Interviewer: The target is an RNA polymerase sigma-70 factor of the ECF subfamily, from Eubacteriales: MDDMVQIKKCLAGDGEAFEVLVTRYKNLVYGIALNLLHNKDEAADVTQEVFLKVWANLKRYNPEYSFKAWIARITVNHCINLNQKTRRAAAAAWDEEVVCRIAADKGLPEEELLAKEKQDRVRSAIESLPEMYRLVVILFHQQSLSYDEICQVTGYPLSIVKNRLYRARKMLCEKLSAYHGREAGKEEGLWAAGRHGSC

The starting design is an 85-residue minibinder: PSPQEMNYDEALEAFNDSNERLYELVKDDKDLRKMVKPLQDKAARLVDKVKGAPGPSDALLADIRSVLTALQEAIAEVERRLPAQ

A model of the two together, with the target as the first chain:
């Protein structure tokens, strides 16, 4: 309901109400874009482009759907299209900035290096998932969308969203267990929320 | 193989596969999607039950077999309504 208050103000010509929506959702949009594109500059560009699209299309927003899910759908669709094009362009432009970032990371303190290695293993495991599982994992676990919101973003029925998340969690549990053997059992709780459904 | 002959892991895997198969068969046909929606909702509730369970049990296996049987019957019915191929 708070979104509908701001949306109604925007449609009545209150430009400051749109800035409230941007502030509220910019991290969601950036997070989805970063997870799908793996490039901070592209994620920032997508974030700006998505909010321009949101502003231009706000009158067409259907209130039967979550506004969060509507923005997320615009973001996901934009990233999928761009990722297909950008893979070719990014390969051509990859060289110098990536090398500089890699060199800077080598000097990290031991505690930060260990935390980075753990995050890298989780990210790598997610990236190794088949594409049909990876999208729902990003939306649910990384961006905290509800099952219903994921249905709205993807067009999948609830049974498929739940089924894919369940199977993906099992796959991630197996991959993370293979990395550390006995210690991976402790990290499996990260994806199982620490309760039932543990791997 | 019949759902009643499957162990827990076999039944759960067959359930997951049948859930995906039914979706693929009906995703482009609004009337078929409407027809199978109650079963898909039941399948979604079964996933919740499996996720929330501490592990396999005879009661949970019976639930999996029941929904799997319904999914297989729905797949067969949908395939009869679709053009032959």
């Amino acid at each position: 309901m708070d979104d509908m208050v701001q949306i109604k103000k925007c449609l009545a010509g209150d430009g400051e109400a749109f800035e409230v929506l941007v502030t509220r959702y910019k991290n969601l949009v950036y997070g989805i874009a970063l997870n799908l594109l793996h490039n901070k500059d592209e994620a920032a560009d997508v974030t700006q482009e998505v909010f321009l699209k949101v502003w231009a299309n706000l009158k067409r927003y259907n209130p039967e759907y979550s506004f969060k899910a509507w923005i997320a759908r615009i973001t996901v669709n934009h990233c999928i299209n761009l990722n297909q094009k950008t893979r070719r362009a990014a390969a051509a432009a990859w060289d110098e900035e990536v090398v500089c970032r890699i060199a800077a990371d080598k000097g990290l303190p031991e505690e930060e290096l260990l935390a980075k290695e753990k995050q890298d293993r989780v990210r790598s495991a997610i990236e190794s998932l088949p594409e049909m599982y990876r999208l729902v994992v990003i939306l649910f676990h990384q961006q905290s969308l509800s099952y219903d919101e994921i249905c709205q973003v993807t067009g999948y029925p609830l049974s498929i969203v739940k089924n894919r998340l369940y199977r993906a969690r099992k796959m991630l549990c197996e991959k993370l267990s293979a990395y550390h053997g006995r210690e991976a059992g402790k990290e499996e709780g990260l994806w199982a929320a620490g309760r039932h459904g543990s791997c | 193989p019949s759902p009643q002959e499957m162990n827990y892991d076999e039944a759960l895997e067959a359930f997951n596969d049948s859930n995906e198969r039914l979706y693929e068969l009906v995703k482009d046909d609004k009337d078929l999607r409407k027809m199978v929606k109650p079963l898909q909702d039941k399948a979604a509730r079964l996933v919740d039950k499996v996720k929330g369970a501490p592990g396999p049990s005879d009661a949970l296996l019976a639930d999996i077999r029941s929904v799997l049987t319904a999914l297989q019957e729905a797949i067969a019915e949908v395939e009869r309504r679709l053009p032959a191929q």

Where do they meet?

Designer: The binder's first two helices cover a mostly helical site, chiefly target residues 156 to 169, rich in positive charge. Every structure and binding effect here is computed, not measured.

Interviewer: The first step changes binder alanine 44 to leucine. What happens?

Designer: Ala44, on helix 2, rests against target Leu158 and Ser159. With leucine, predicted binding is far weaker. No reliable bound structure emerges; the space may be too tight for it.

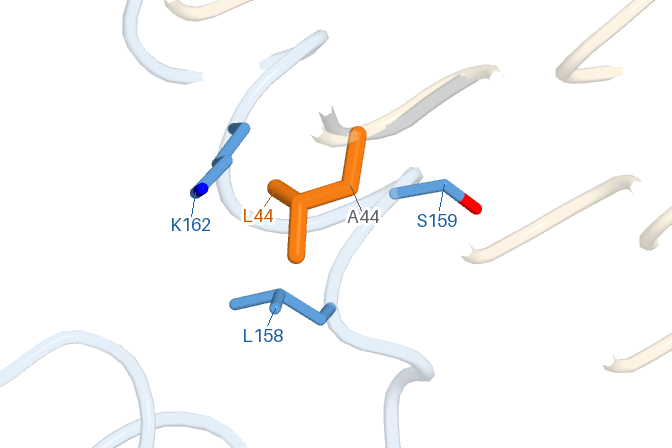
Alanine 44 to leucine, overlaid on the earlier pose, with the old side chain gray, the new one orange, and target Leu158, Ser159 and Lys162 blue. These views use one predicted model apiece and draw its polar contacts as dashes; a bond that most other predictions lack is treated as absent in the text.

Interviewer: What about alanine 44 to leucine with lysine 51 to arginine and glycine 52 to proline?

Designer: Farther along helix 2, Lys51 hydrogen-bonds to target Tyr147, while Gly52 has no lasting contact. Predicted affinity falls sharply, and the binder's placement is uncertain. Leucine alone could account for that, though proline may also disturb the helix.

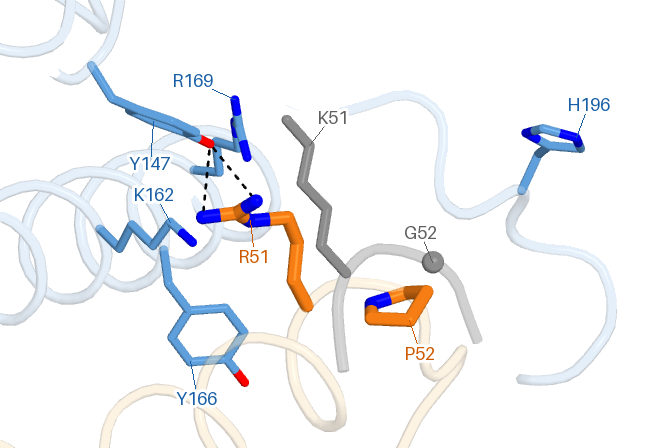
Lysine 51 to arginine and glycine 52 to proline, near target Tyr147, Tyr166 and Arg169.

Interviewer: And lysine 51 to arginine alone?

Designer: Replacing that partner of target Tyr147 is predicted to diminish binding, though less severely. The new contacts are unclear, but a bulky positive group may sit poorly near target Arg169.

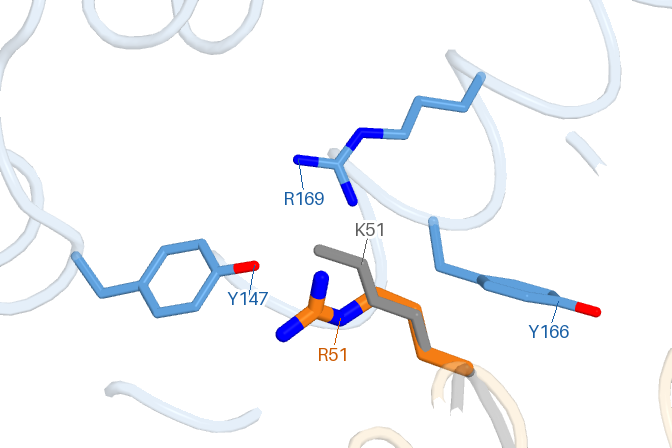
Lysine 51 to arginine, beside target Tyr147, Tyr166 and Arg169.

Interviewer: How does valine 47 to glutamate fare?

Designer: Val47, on helix 2, lies against target Lys162 and Asn163. Predicted binding becomes much weaker, with no dependable placement. Despite the nearby lysine, this spot probably needs nonpolar packing, and partly burying a charge is costly.

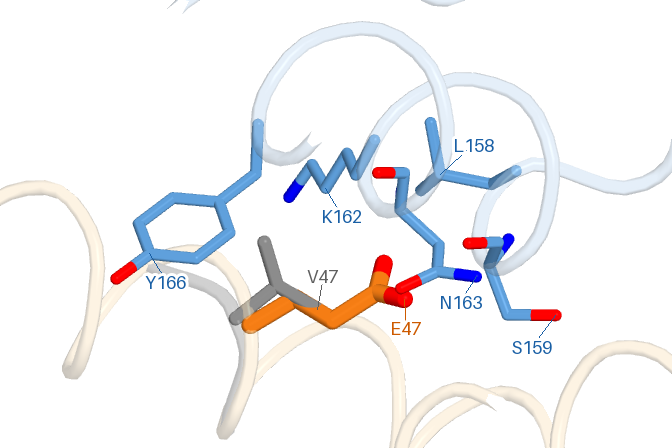
Valine 47 to glutamate, overlaid on the earlier pose near target Lys162 and Asn163.

Interviewer: What about lysine 51 to alanine?

Designer: That removes the side chain bonded to target Tyr147. Predicted affinity rises, making this the best design so far. Ala51 settles against target Tyr166. Shedding a positive charge near target Arg169 may be worth more than the lost hydrogen bond.

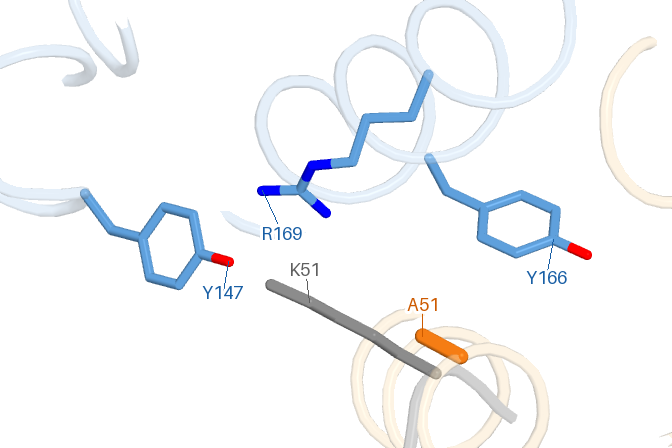
Lysine 51 to alanine, with target Tyr147, Tyr166 and Arg169.

Interviewer: From there, what do alanine 43 to glutamine and alanine 51 to valine do?

Designer: Ala43, also on helix 2, has no regular partner, while Ala51 touches target Tyr166. The pair is predicted to boost binding, and both carry forward. Gln43 grazes target Ser159, Val51 brushes target Tyr166 and His196, and binder Asn19 gains a hydrogen bond to the backbone of Ser159. The larger side chains may improve the fit, but these light contacts explain little, and neither change is isolated.

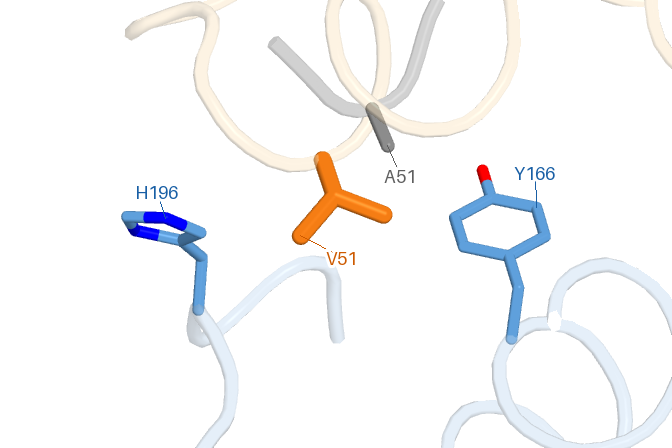
Alanine 51 to valine, beside target Tyr166 and His196.

Interviewer: Next come aspartate 17 to tyrosine, tyrosine 23 to phenylalanine and valine 47 to glutamate. What follows?

Designer: On helix 1, Asp17 forms a salt bridge with target Arg167, and Tyr23 leans on target Pro157 and Ile160. Val47 meets target Lys162. Predicted affinity falls steeply, leaving no trustworthy complex. Glu47 is already harmful alone, and losing the salt bridge may add to that. The phenylalanine cannot be judged separately.

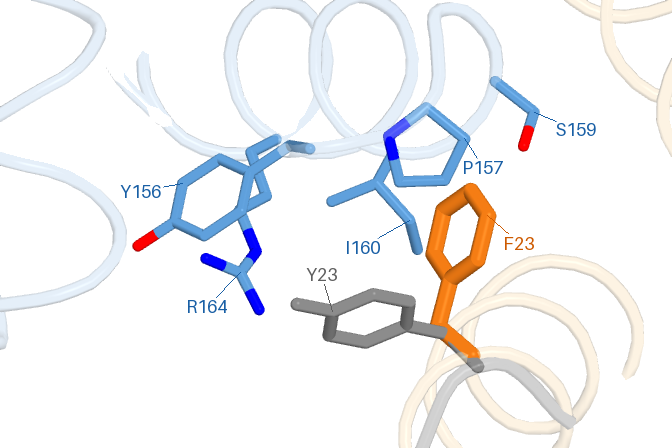
Tyrosine 23 to phenylalanine, overlaid on the earlier pose near target Tyr156, Pro157 and Ile160.

Interviewer: And asparagine 19 to aspartate with tyrosine 23 to arginine?

Designer: Asn19, on helix 1, bonds to the backbone of target Ser159 and touches target Asn163; Tyr23 covers target Pro157 and Ile160. Together the changes are predicted to diminish binding greatly, and the contacts cannot be resolved. Aspartate lacks asparagine's hydrogen-bond donor, and arginine puts charge on a nonpolar patch, so either could be responsible.

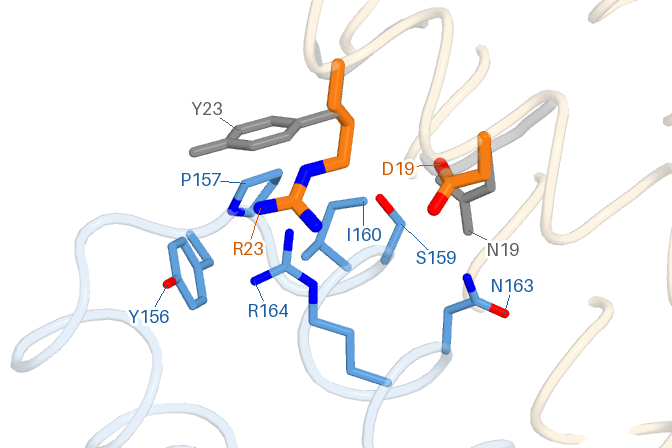
Asparagine 19 to aspartate and tyrosine 23 to arginine, overlaid on the earlier pose near target Pro157, Ser159, Ile160 and Asn163.

Interviewer: What about asparagine 19 to phenylalanine, glutamate 20 to phenylalanine and alanine 44 to isoleucine?

Designer: Asn19 and Ala44 both meet target Ser159, and Glu20, on helix 1, pairs with target Arg164. Predicted binding is far weaker, with no convincing arrangement of the two chains. Lost polar bonds and crowding at position 44 are both plausible causes.

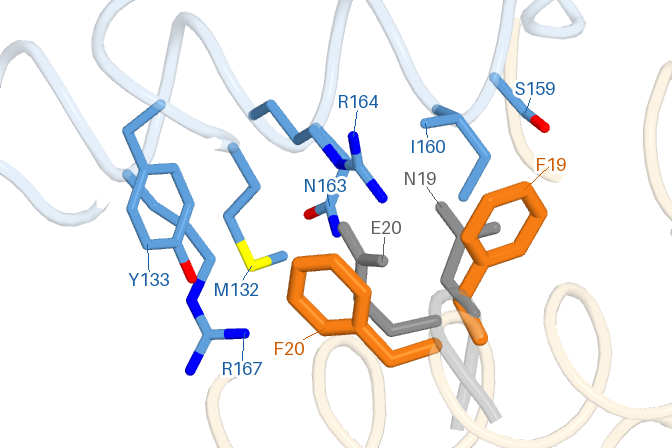
Asparagine 19 to phenylalanine and glutamate 20 to phenylalanine, overlaid on the earlier pose near target Ser159, Asn163 and Arg164.

Interviewer: What does alanine 44 to leucine do in the best design so far?

Designer: Ala44 still sits against target Leu158 and Ser159, and predicted affinity again falls a long way. This time the contacts can be read: leucine keeps both neighbors and reaches target Lys162. Binder Asn19 loses its bond to the Ser159 backbone, while binder Asn16 and Val47 alter their contacts with target Asn163. The extra bulk seems to shift the wider interface.

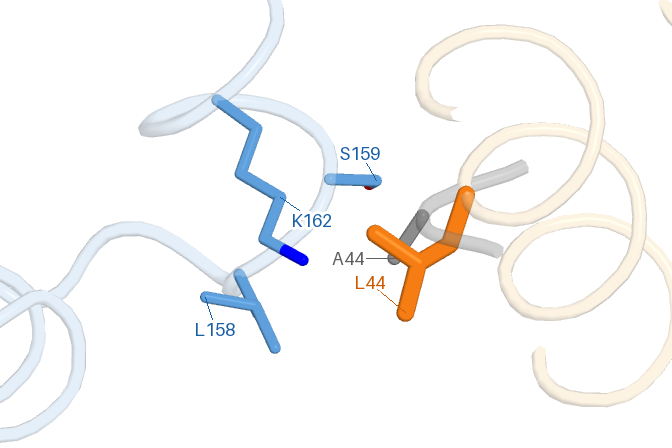
Alanine 44 to leucine, among target Leu158, Ser159 and Lys162.

Interviewer: How about asparagine 16 to phenylalanine?

Designer: Asn16, on helix 1, touches target Asn163 and Arg167, with a backbone hydrogen bond to the former. Predicted binding is stronger, and the change is kept. Phe16 retains both neighbors and adds target Tyr166, so broader packing by the ring is the likely benefit. Elsewhere, binder Gln43 gains a hydrogen bond to Asn163, while binder Asn19 loses its Ser159 bond and its packing against Asn163.

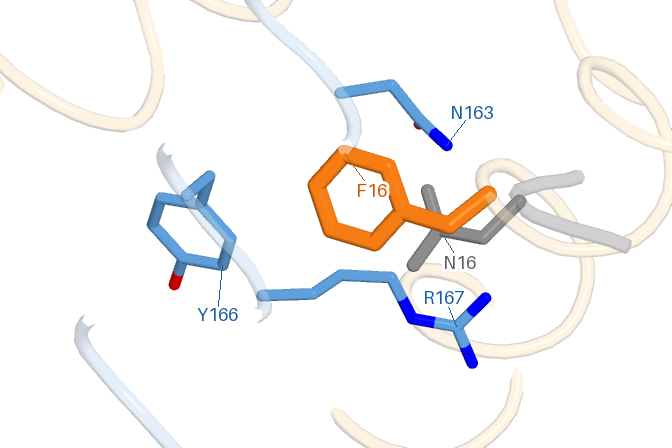
Asparagine 16 to phenylalanine, with target Asn163, Tyr166 and Arg167.

Interviewer: And aspartate 48 to tryptophan?

Designer: Asp48, on helix 2, makes a salt bridge with target Lys162. The change is predicted to diminish binding severely, and the binder finds no clear position. Trading a charge pair for a large ring probably costs both attraction and fit.

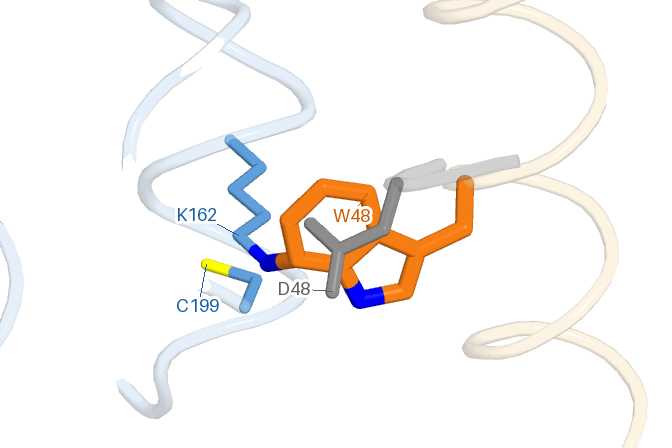
Aspartate 48 to tryptophan, near target Lys162 and Cys199.

Interviewer: What does proline 1 to glutamine do?

Designer: Pro1 lies in the binder's opening loop, with no persistent target contact. Predicted affinity is essentially unchanged, so proline stays. Glutamine finds no partner either, presumably because it is too far from the site.

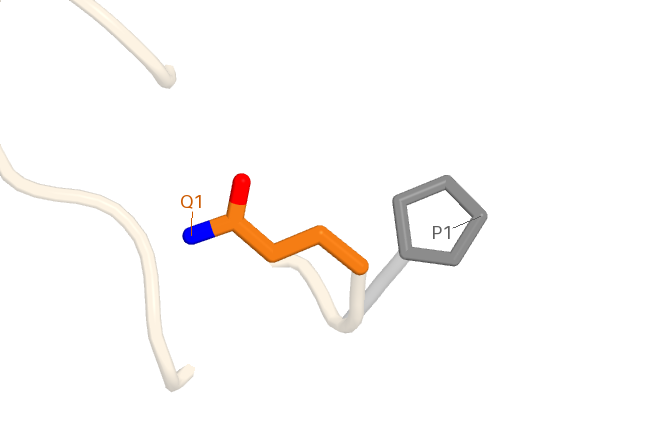
Proline 1 to glutamine, with the old binder overlaid on the new pose and no target residue close enough to draw.

Interviewer: Now take valine 47 to isoleucine, valine 51 to glutamate and glutamate 79 to lysine. What happens?

Designer: Val47 touches target Lys162, Val51 meets target Tyr166 and His196, and Glu79, on helix 3, is outside the interface. Predicted affinity rises, and all three carry forward. Ile47 spans target Lys162 and Asn163. Glu51 stays against Tyr166, forms a salt bridge with target Arg169 and makes a backbone hydrogen bond with His196. Lys79 has no stable target contact. Binder Asn19 takes over from Gln43 in bonding to Asn163, and binder Gln40 reaches target Pro157. The new charge pair and fuller packing are plausible reasons, but their shares cannot be separated.

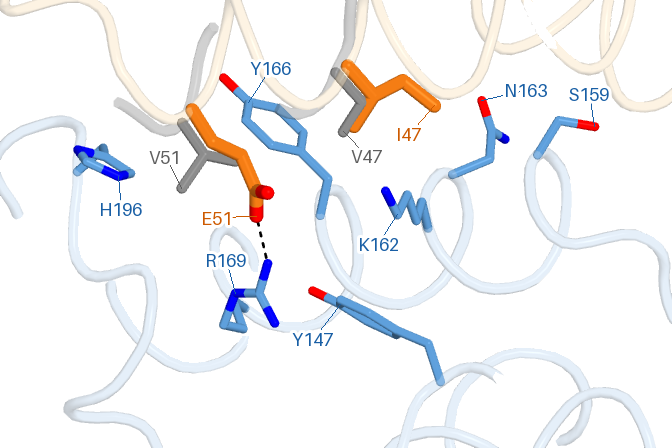
Valine 47 to isoleucine and valine 51 to glutamate, with target Lys162, Asn163, Tyr166, Arg169 and His196.

Interviewer: What about phenylalanine 16 to aspartate, aspartate 48 to glutamine and alanine 53 to histidine?

Designer: Phe16 lies across target Asn163, Tyr166 and Arg167, Asp48 pairs with target Lys162, and Ala53, in a loop, skims target His196. Predicted binding is much weaker. Asp16 no longer reaches Tyr166, Gln48 holds Lys162 by a hydrogen bond instead of a salt bridge, and His53 makes no lasting contact. Binder Leu12 now touches Tyr166, but binder Asn19 and Gln43 lose hydrogen bonds. Losing the ring and the charge pair may both matter.

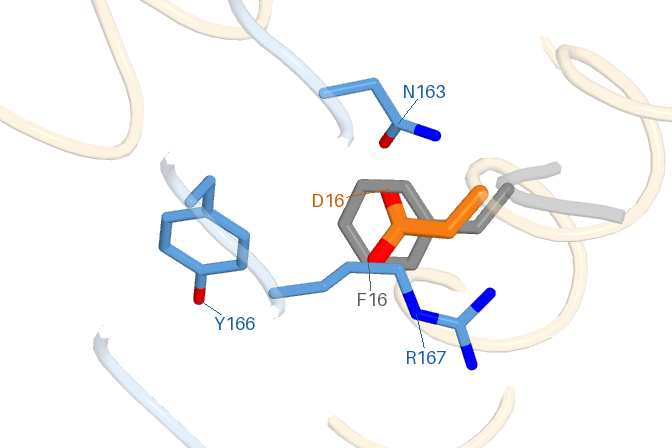
Phenylalanine 16 to aspartate, beside target Asn163, Tyr166 and Arg167.

Interviewer: Which design is best overall?

Designer: The one carrying Phe16, Gln43, Ile47, Glu51 and Lys79: PSPQEMNYDEALEAFFDSNERLYELVKDDKDLRKMVKPLQDKQARLIDKVEGAPGPSDALLADIRSVLTALQEAIAEVKRRLPAQ

Its predicted binding is far stronger than the starting design's, and its interface is modelled with confidence.

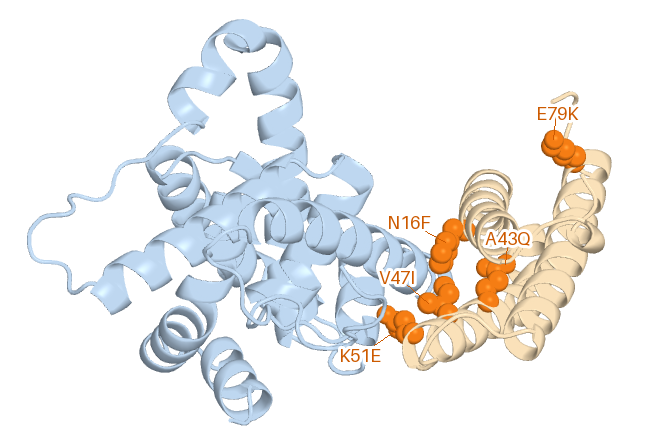
The final complex, with the target pale blue, the binder pale orange and side chains that differ from the start as orange spheres.

Interviewer: So what does this target want from a binder?

Designer: The predictions favor acidic side chains facing its positive charges: binder Glu13 and Asp17 at target Arg167, Glu20 at Arg164, Asp48 at Lys162, and Glu51 at Arg169. Between these, they favor nonpolar packing, with an aromatic ring at binder position 16 reaching target Tyr166 and a branched side chain at 47 against target Lys162 and Asn163.

Binder Tyr23 covers target Pro157 and Ile160, and binder Val50 adds packing against Tyr166. The binder's amides at 19 and 43 hydrogen-bond to target Asn163 and Ser159, though no step tests these positions singly.

Position 44 is best kept small. The predictions argue against bulk there, against positive charge at 51 and against giving up the acid at 48. Even on this positive surface, an acid needs the right place: glutamate belongs to the best design at 51, yet greatly weakens predicted binding at 47.